The target is Immunity protein 8 from Nitrobacteraceae, or possibly one domain of it: MSEEAPSYVGPHEGREFDLMIAGQKHLSMFVFEGSEKYTDYPDPRFDEFVANGRFVKAEKIEKYTLSNGRELSTRYVLYADAQEAWRIPAMLMVQSLYLTLLPGRRPDLERVIGELLGYDRADVEQFITWLRQP

The starting design is a 72-residue minibinder: MSLKERKKFLQGLLAFSNEKLKLVNDILDYLSKFGGSKGDKEEMIILRLIRAAIKMRKKELRQMIREVEAKM

Modelled complex:
Amino acid sequence: MSEEAPSYVGPHEGREFDLMIAGQKHLSMFVFEGSEKYTDYPDPRFDEFVANGRFVKAEKIEKYTLSNGRELSTRYVLYADAQEAWRIPAMLMVQSLYLTLLPGRRPDLERVIGELLGYDRADVEQFITWLRQP
Amino acid sequence: MSLKERKKFLQGLLAFSNEKLKLVNDILDYLSKFGGSKGDKEEMIILRLIRAAIKMRKKELRQMIREVEAKM
Repeated sequence: MSEEAPSYVGPHEGREFDLMIAGQKHLSMFVFEGSEKYTDYPDPRFDEFVANGRFVKAEKIEKYTLSNGRELSTRYVLYADAQEAWRIPAMLMVQSLYLTLLPGRRPDLERVIGELLGYDRADVEQFITWLRQP
Repeated sequence: MSLKERKKFLQGLLAFSNEKLKLVNDILDYLSKFGGSKGDKEEMIILRLIRAAIKMRKKELRQMIREVEAKM
């Protein structure tokens, strides 16, 4: 039995679709890393609601070429309520701010991410407190 | 990375941040003039948080650039 750190980041893992259908979440982001082959999918139940216009979908692929010529890529898939589609470009902008600085969690960005993803504020602040521990 | 290369890299990040700041300001200006819905108000609140984060990033980048310049 693992004694896990609190799931401060990603408390909605595995429940994203159900929470969005219930109106308790308005944006989901899925991140896939590795080879050029994109065989993994988010929850396939999203597709019907993108087709009927309730959700909007965006994809972004970030590619890197290593010095040995090998390509690495990260695929982002985002779904949002159509009525709150602004959440997609907002999340992509926040992600770009992380990429422009050295790796590391930043409290100001984590708070924005939590708001965009619909996380409870208490969960976000607990995670930020945990990150700041020496 | 040489100090010259590091400075150029940091200047590129600052330019990128300025581009995003302009985008956020343009959207906020549009919403202030033509928005009014509850969704528009929530978007403006979140965009102001993003703007604050961009401004902090710019301040940090300017400091990093000054530190590189002091070593050159």

The site is mostly helical. Target residues A90, M93, V94, L97, L109, V112 and L116 form a hydrophobic surface, with E84, W86 and R87 toward one end and T100, R106 and D108 toward the other. The binder lays two helices against it: helix 1 runs past M93, S96 and T100, while helix 2 stretches from W86 to R106. Every residue mentioned with a number above 72 is the target's, and the rest are the binder's.

Each round makes one mutation in the template, meaning the best design so far. All the structures and binding effects here are computed, so however reasonable they look, they remain unmeasured predictions.

Problem: Binder V24, in helix 1, rests against target M93. What does V24->Y do?

Solution: V24->Y is predicted to weaken binding greatly. The variant has no reliable placement on the target, so its contacts are unknown. A likely explanation is that tyrosine's ring needs more room beside M93 than compact valine does.

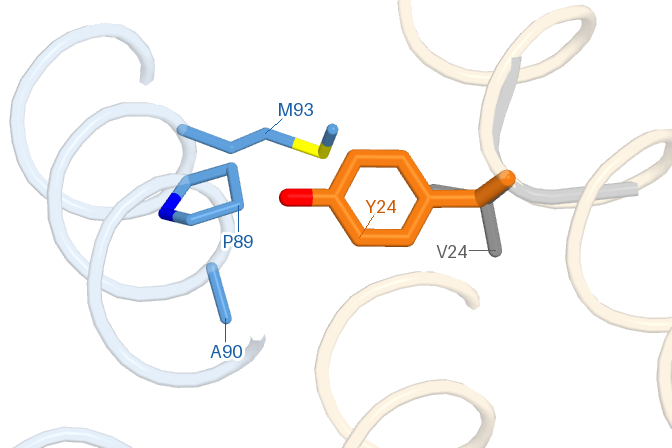
V24->Y overlaid on the template's pose near P89, A90 and M93, with the old side chain gray, the new one orange and target residues blue. Only one of the repeated predictions is pictured each time, with dashes for its possible hydrogen bonds; the text follows the consensus of the predictions, so the two can differ.

Problem: How does L13->E, which puts a charge on helix 1, fare?

Solution: With L13->E, the design is predicted to bind much more weakly. Leucine lies against target T100, whereas the glutamate variant settles into no clear pose. Partly burying a carboxylate without a partner may be the cost.

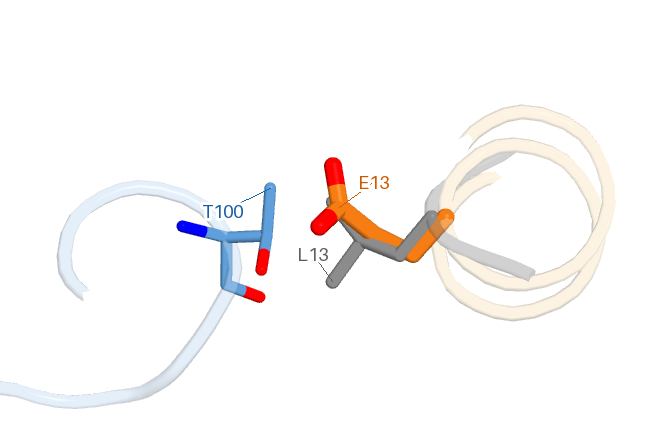
L13->E superimposed on the template's pose, beside target T100.

Problem: What happens when A53->R puts a long, basic side chain on helix 2?

Solution: A53->R is predicted to weaken binding sharply. Alanine only grazes target D108 and L109. Arginine could in principle pair with the aspartate, but no trustworthy complex emerges, perhaps because it is too long for the space.

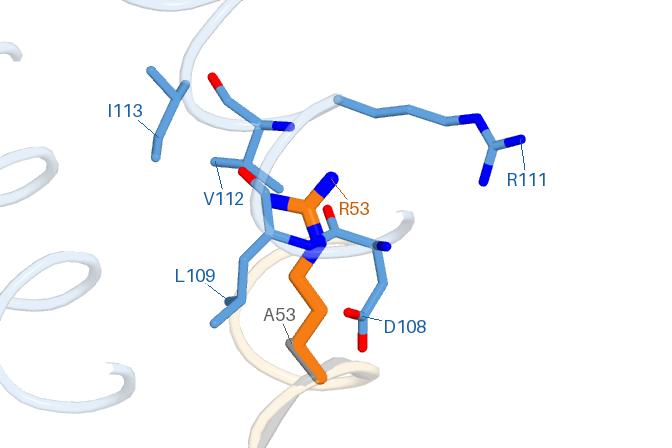
A53->R laid onto the template's pose, among target D108, L109, R111, V112 and I113.

Problem: Binder L49 sits within helix 2. What follows from L49->P?

Solution: Much weaker binding is predicted for L49->P, and its pose is uncertain. Leucine makes only light contact with target V112, so the damage may lie mainly in the backbone: proline lacks the amide hydrogen that helical hydrogen bonding needs.

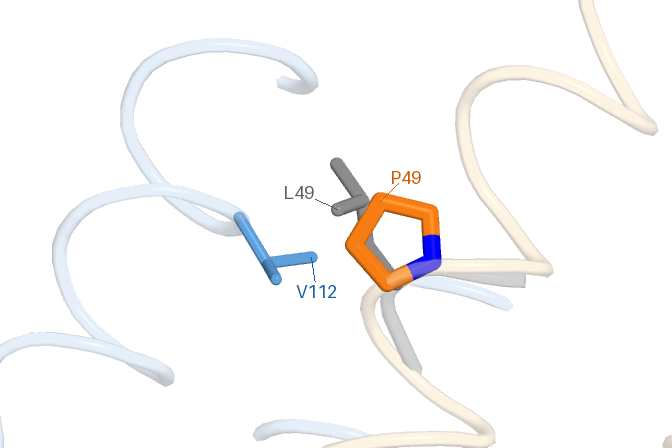
L49->P overlaid on the template's pose, next to target V112.

Problem: I54->M trades one hydrophobic side chain for another. Does it matter?

Solution: I54->M is predicted to weaken binding severely. Isoleucine sits against target L97, and with methionine the binder cannot be placed with confidence. The spot seems to need isoleucine's stiff, branched shape as well as its hydrophobicity.

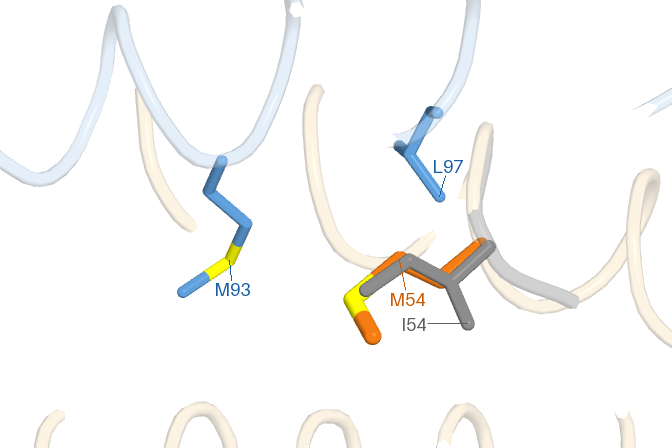
I54->M with target M93 and L97.

Problem: What is the effect of E43->D, which keeps the charge and shortens the side chain?

Solution: The E43->D variant is predicted to bind far more weakly. Glutamate leans on target W86 from helix 2, while aspartate yields no dependable pose. Shorter reach and a lower preference for helices could both contribute.

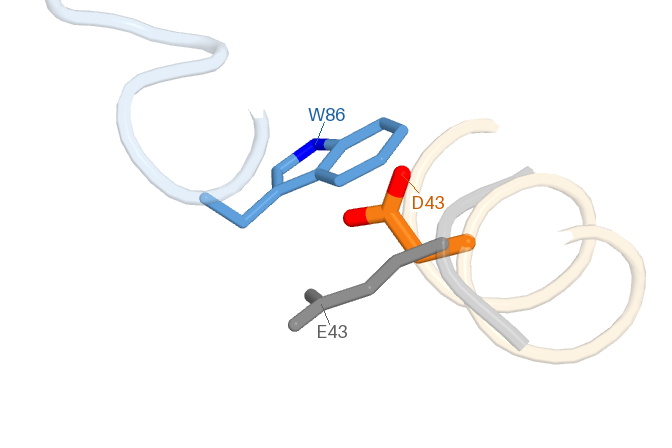
E43->D superimposed on the template's pose, beside target W86.

Problem: Back at binder position 49, how does L49->K do?

Solution: L49->K is predicted to weaken binding. In place of leucine's light touch on target V112, lysine lies against E115 and forms a salt bridge with it. Meanwhile, binder E42 loses its packing on W86 and its salt bridge to R87, which may outweigh the gain.

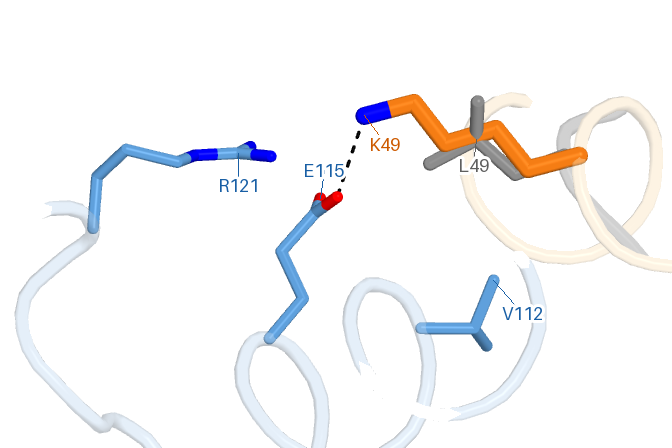
L49->K with target V112, E115 and R121.

Problem: Farther along helix 2, what does E60->N bring?

Solution: E60->N is predicted to make binding much weaker. Glutamate forms a salt bridge with target R106, a loop residue, and the shorter, neutral asparagine cannot. That loss may be why the variant has no well-defined pose.

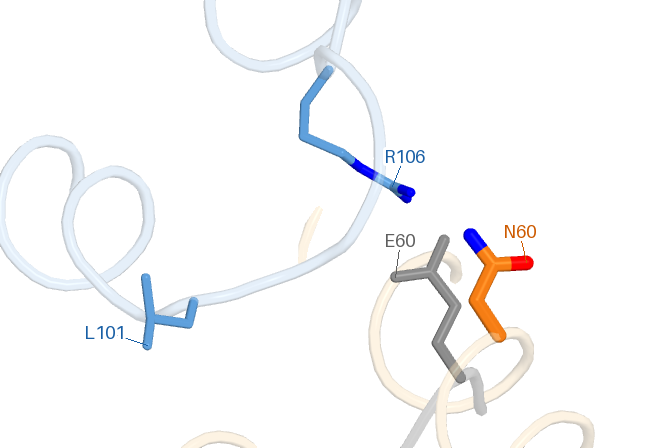
E60->N with target L101 and R106.

Problem: S17->H puts a ring on helix 1. How does the design respond?

Solution: S17->H is predicted to strengthen binding greatly. Serine has no lasting contact with the target, while histidine reaches T100 and rests against it. The larger side chain probably fills space that serine leaves empty. This variant becomes the template.

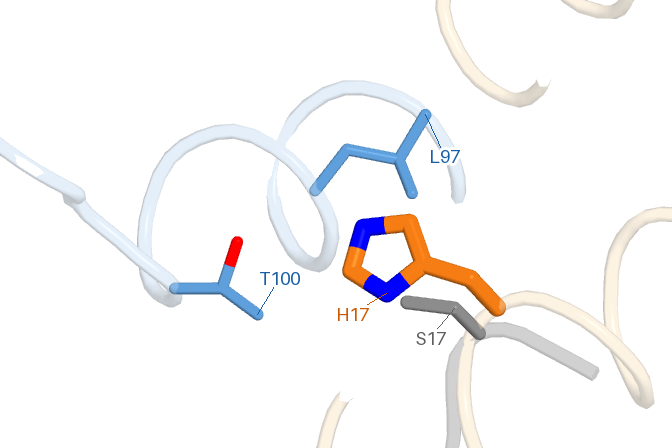
S17->H with target L97 and T100.

Problem: Binder R57 lies close to target R106, another positive charge. What comes of R57->W?

Solution: With R57->W, the design is predicted to bind far more weakly. Tryptophan removes the like-charge pairing and packs against R106, but gives up arginine's salt bridge to D108 and its contact with L109. The binder shifts, and its H17 now touches L97. Arginine's contacts appear to be worth more than the repulsion costs.

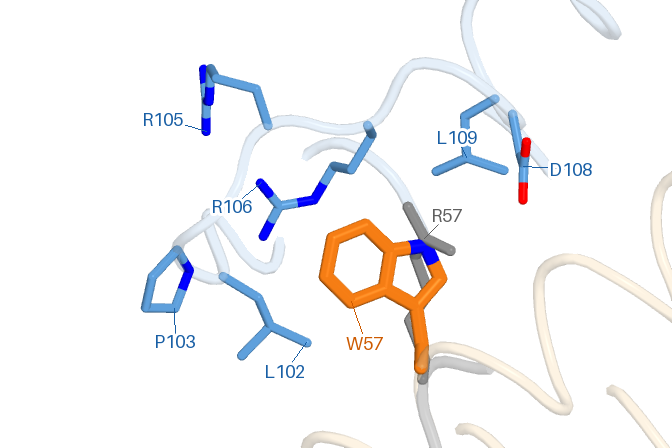
R57->W with target L102, P103, R105, R106, D108 and L109.

Problem: With H17 in place, what does L13->S do?

Solution: L13->S leaves predicted binding about the same, so the template keeps leucine. Both side chains just brush target T100 and L102. Elsewhere, binder A53 settles onto D108 and L109, while R57 loses its hold on them and H17 leaves T100. Tolerance of serine suggests that glutamate's earlier trouble comes from its charge, although the two templates differ.

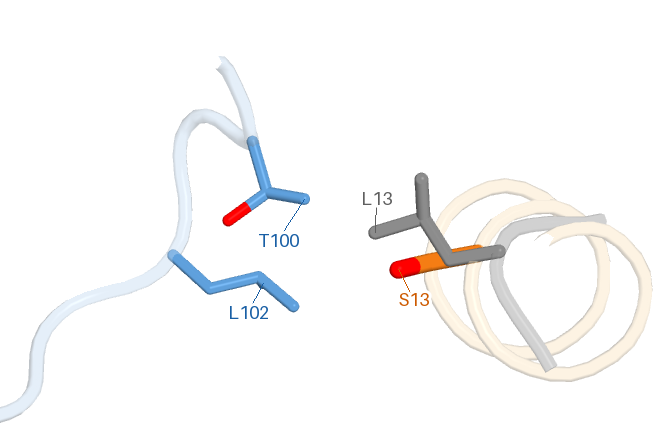
L13->S with target T100 and L102.

Problem: How does A53->H play out on helix 2?

Solution: The A53->H variant is predicted to bind more tightly and becomes the template. Where alanine hardly reaches, histidine packs against target D108 and L109 and hydrogen bonds to D108. Binder R57 trades its contacts with those residues for packing on L101 and a hydrogen bond to the T100 backbone, and F16 gains contact with L97. A compact polar ring seems to fit where the longer arginine does not.

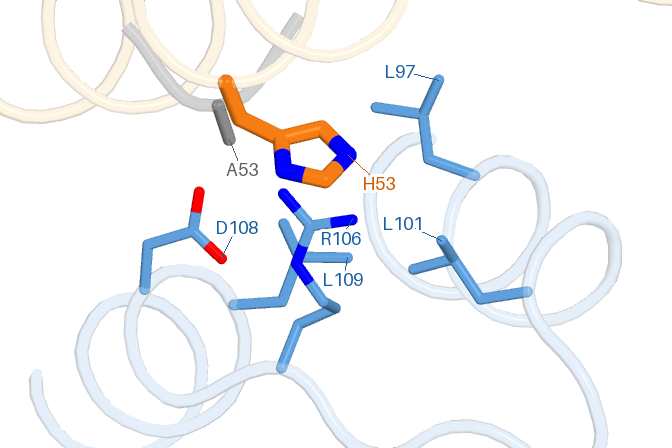
A53->H with target L97, L101, R106, D108 and L109.

Problem: What happens when F34->N removes an aromatic ring from helix 1?

Solution: F34->N is predicted to leave binding essentially unchanged and is not carried forward. Neither residue makes steady contact with the target, which probably explains the indifference. Binder F16 loses its contact with L97, at no evident cost.

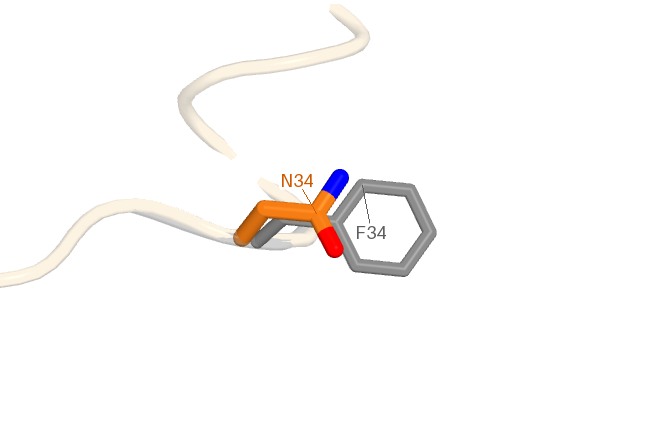
F34->N, with no target residue near enough to draw.

Problem: What does the small, neutral side chain of E43->S do?

Solution: E43->S is predicted to weaken binding drastically. Glutamate lies against target W86, and the serine variant has no credible pose. Since aspartate also fares badly, negative charge alone is not enough, and glutamate's length or helix preference is the likelier requirement.

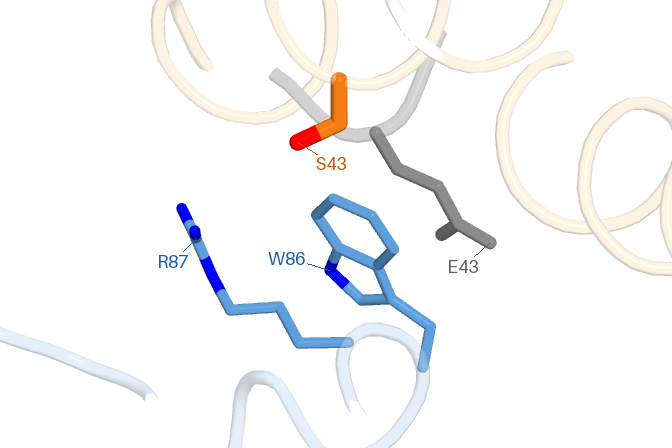
E43->S with target W86 and R87.

Problem: How does a branched hydrophobic residue compare at position 53, in H53->V?

Solution: Binding is predicted to be much weaker with H53->V. Valine still touches target L109 and adds R105, but the hydrogen bond and packing with D108 disappear. Binder H17 also loses contact with T100, and R57 its bond to that residue's backbone. Histidine may therefore both engage D108 and help position its neighbors.

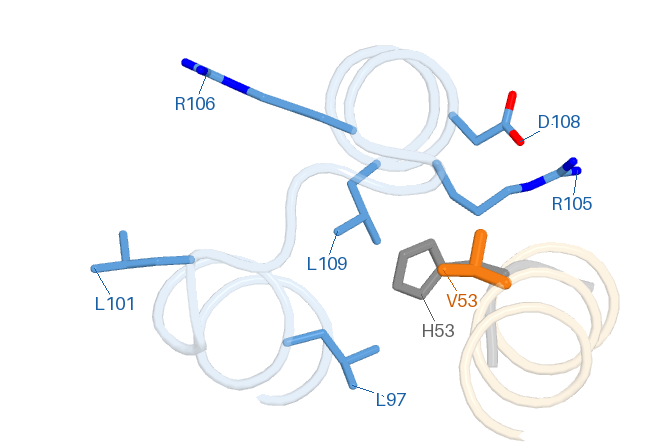
H53->V with target L97, L101, R105, R106, D108 and L109.

Problem: E60->Q keeps the side chain's length and removes its charge. What is the result?

Solution: The E60->Q variant is predicted to bind much more weakly, with no reliable pose. Glutamine is nearly glutamate's shape but cannot form the salt bridge to target R106. Together with asparagine, it points to charge as the key feature.

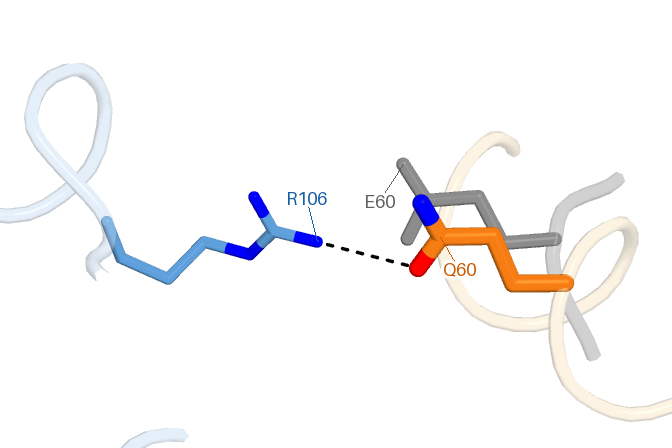
E60->Q with target R106.

Problem: Binder E42 sits near both target E84 and R87. What does E42->Y change?

Solution: E42->Y is predicted to bind about as tightly as the template, which keeps glutamate. Tyrosine preserves the packing on W86, removes the like charge near E84 and hydrogen bonds to E115. The R87 salt bridge goes, as does binder F16's contact with L97, so gains and losses plausibly cancel.

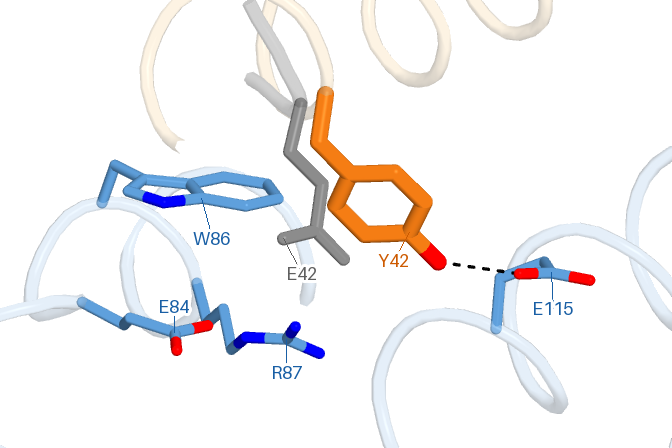
E42->Y with target E84, W86, R87 and E115.

Problem: F16->H swaps one ring for another on helix 1. How does it fare?

Solution: F16->H is predicted to weaken binding. Phenylalanine covers target S96, L97 and T100, whereas histidine only hydrogen bonds to S96. Binder K20 gains contact with M93 and L97, but R57 lets go of L101 and the T100 backbone. The new polar bond seems a poor exchange for broad nonpolar packing.

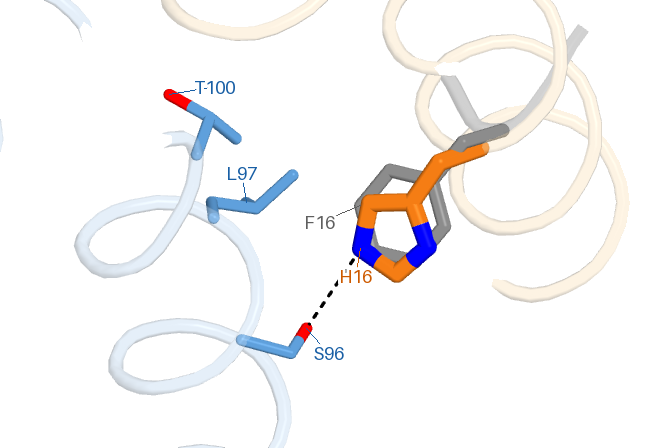
F16->H with target S96, L97 and T100.

Problem: What does E60->P do in helix 2?

Solution: E60->P is predicted to weaken binding greatly and leaves the binder's placement in doubt. Like asparagine and glutamine, proline has no charge to offer target R106, and it may distort the helix as well.

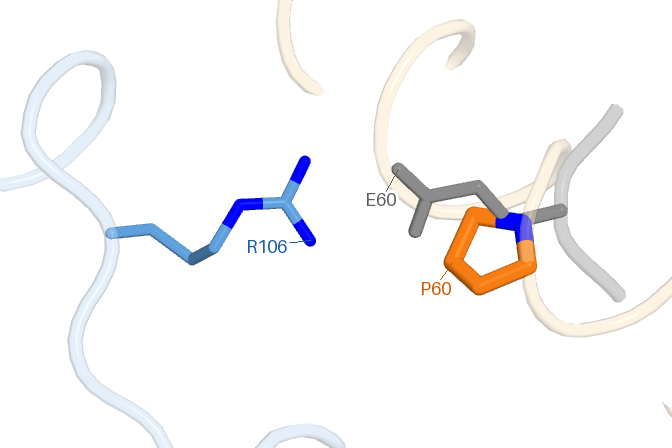
E60->P laid onto the template's pose, beside target R106.

The best design overall carries S17->H/A53->H. It is predicted to bind far more tightly than the start, with a confidently modelled interface.

Its sequence is: MSLKERKKFLQGLLAFHNEKLKLVNDILDYLSKFGGSKGDKEEMIILRLIRAHIKMRKKELRQMIREVEAKM

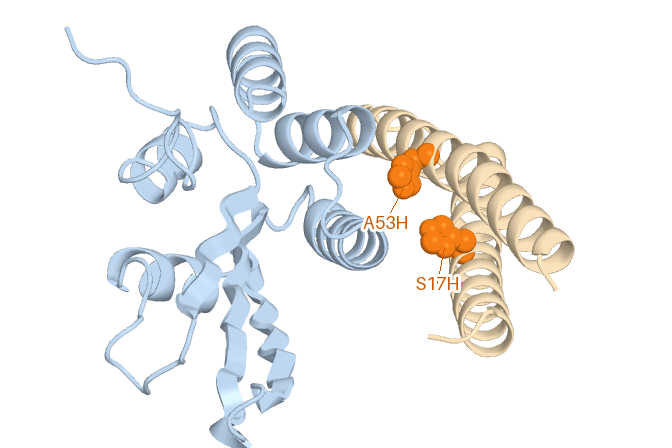
The whole final complex, with the target pale blue, the binder pale orange and the side chains changed by S17->H/A53->H as orange spheres.

For this target, the predictions favor a closely fitted hydrophobic center with specific polar partners around it. On binder helix 2, I46 meets target W86, E115 and L116, L49 meets V112, I50 meets V94 and V112, and I54 meets L97. On helix 1, L23 and a compact V24 cover M93, while the nonpolar ring of F16 spans S96, L97 and T100. Binder L23, I46 and I50 are never varied, so their roles rest on modelled contacts alone.

Around that center, the favored binder residues are histidine at 17 to reach target T100, histidine at 53 to bond with D108 and rest on L109, and arginine at 57 to engage L101 and the T100 backbone. Glutamate is preferred at 43, apparently for its reach to W86, and at 60, apparently for its charge opposite R106. There is more freedom at 13, 34 and 42, which accept serine, asparagine and tyrosine respectively.

The predictions argue against proline in helix 2, a negative charge at 13, a polar ring at 16, bulky aromatics at 24 or 57, shorter side chains at 43, lysine at 49, arginine or valine at 53, methionine at 54 and neutral residues at 60.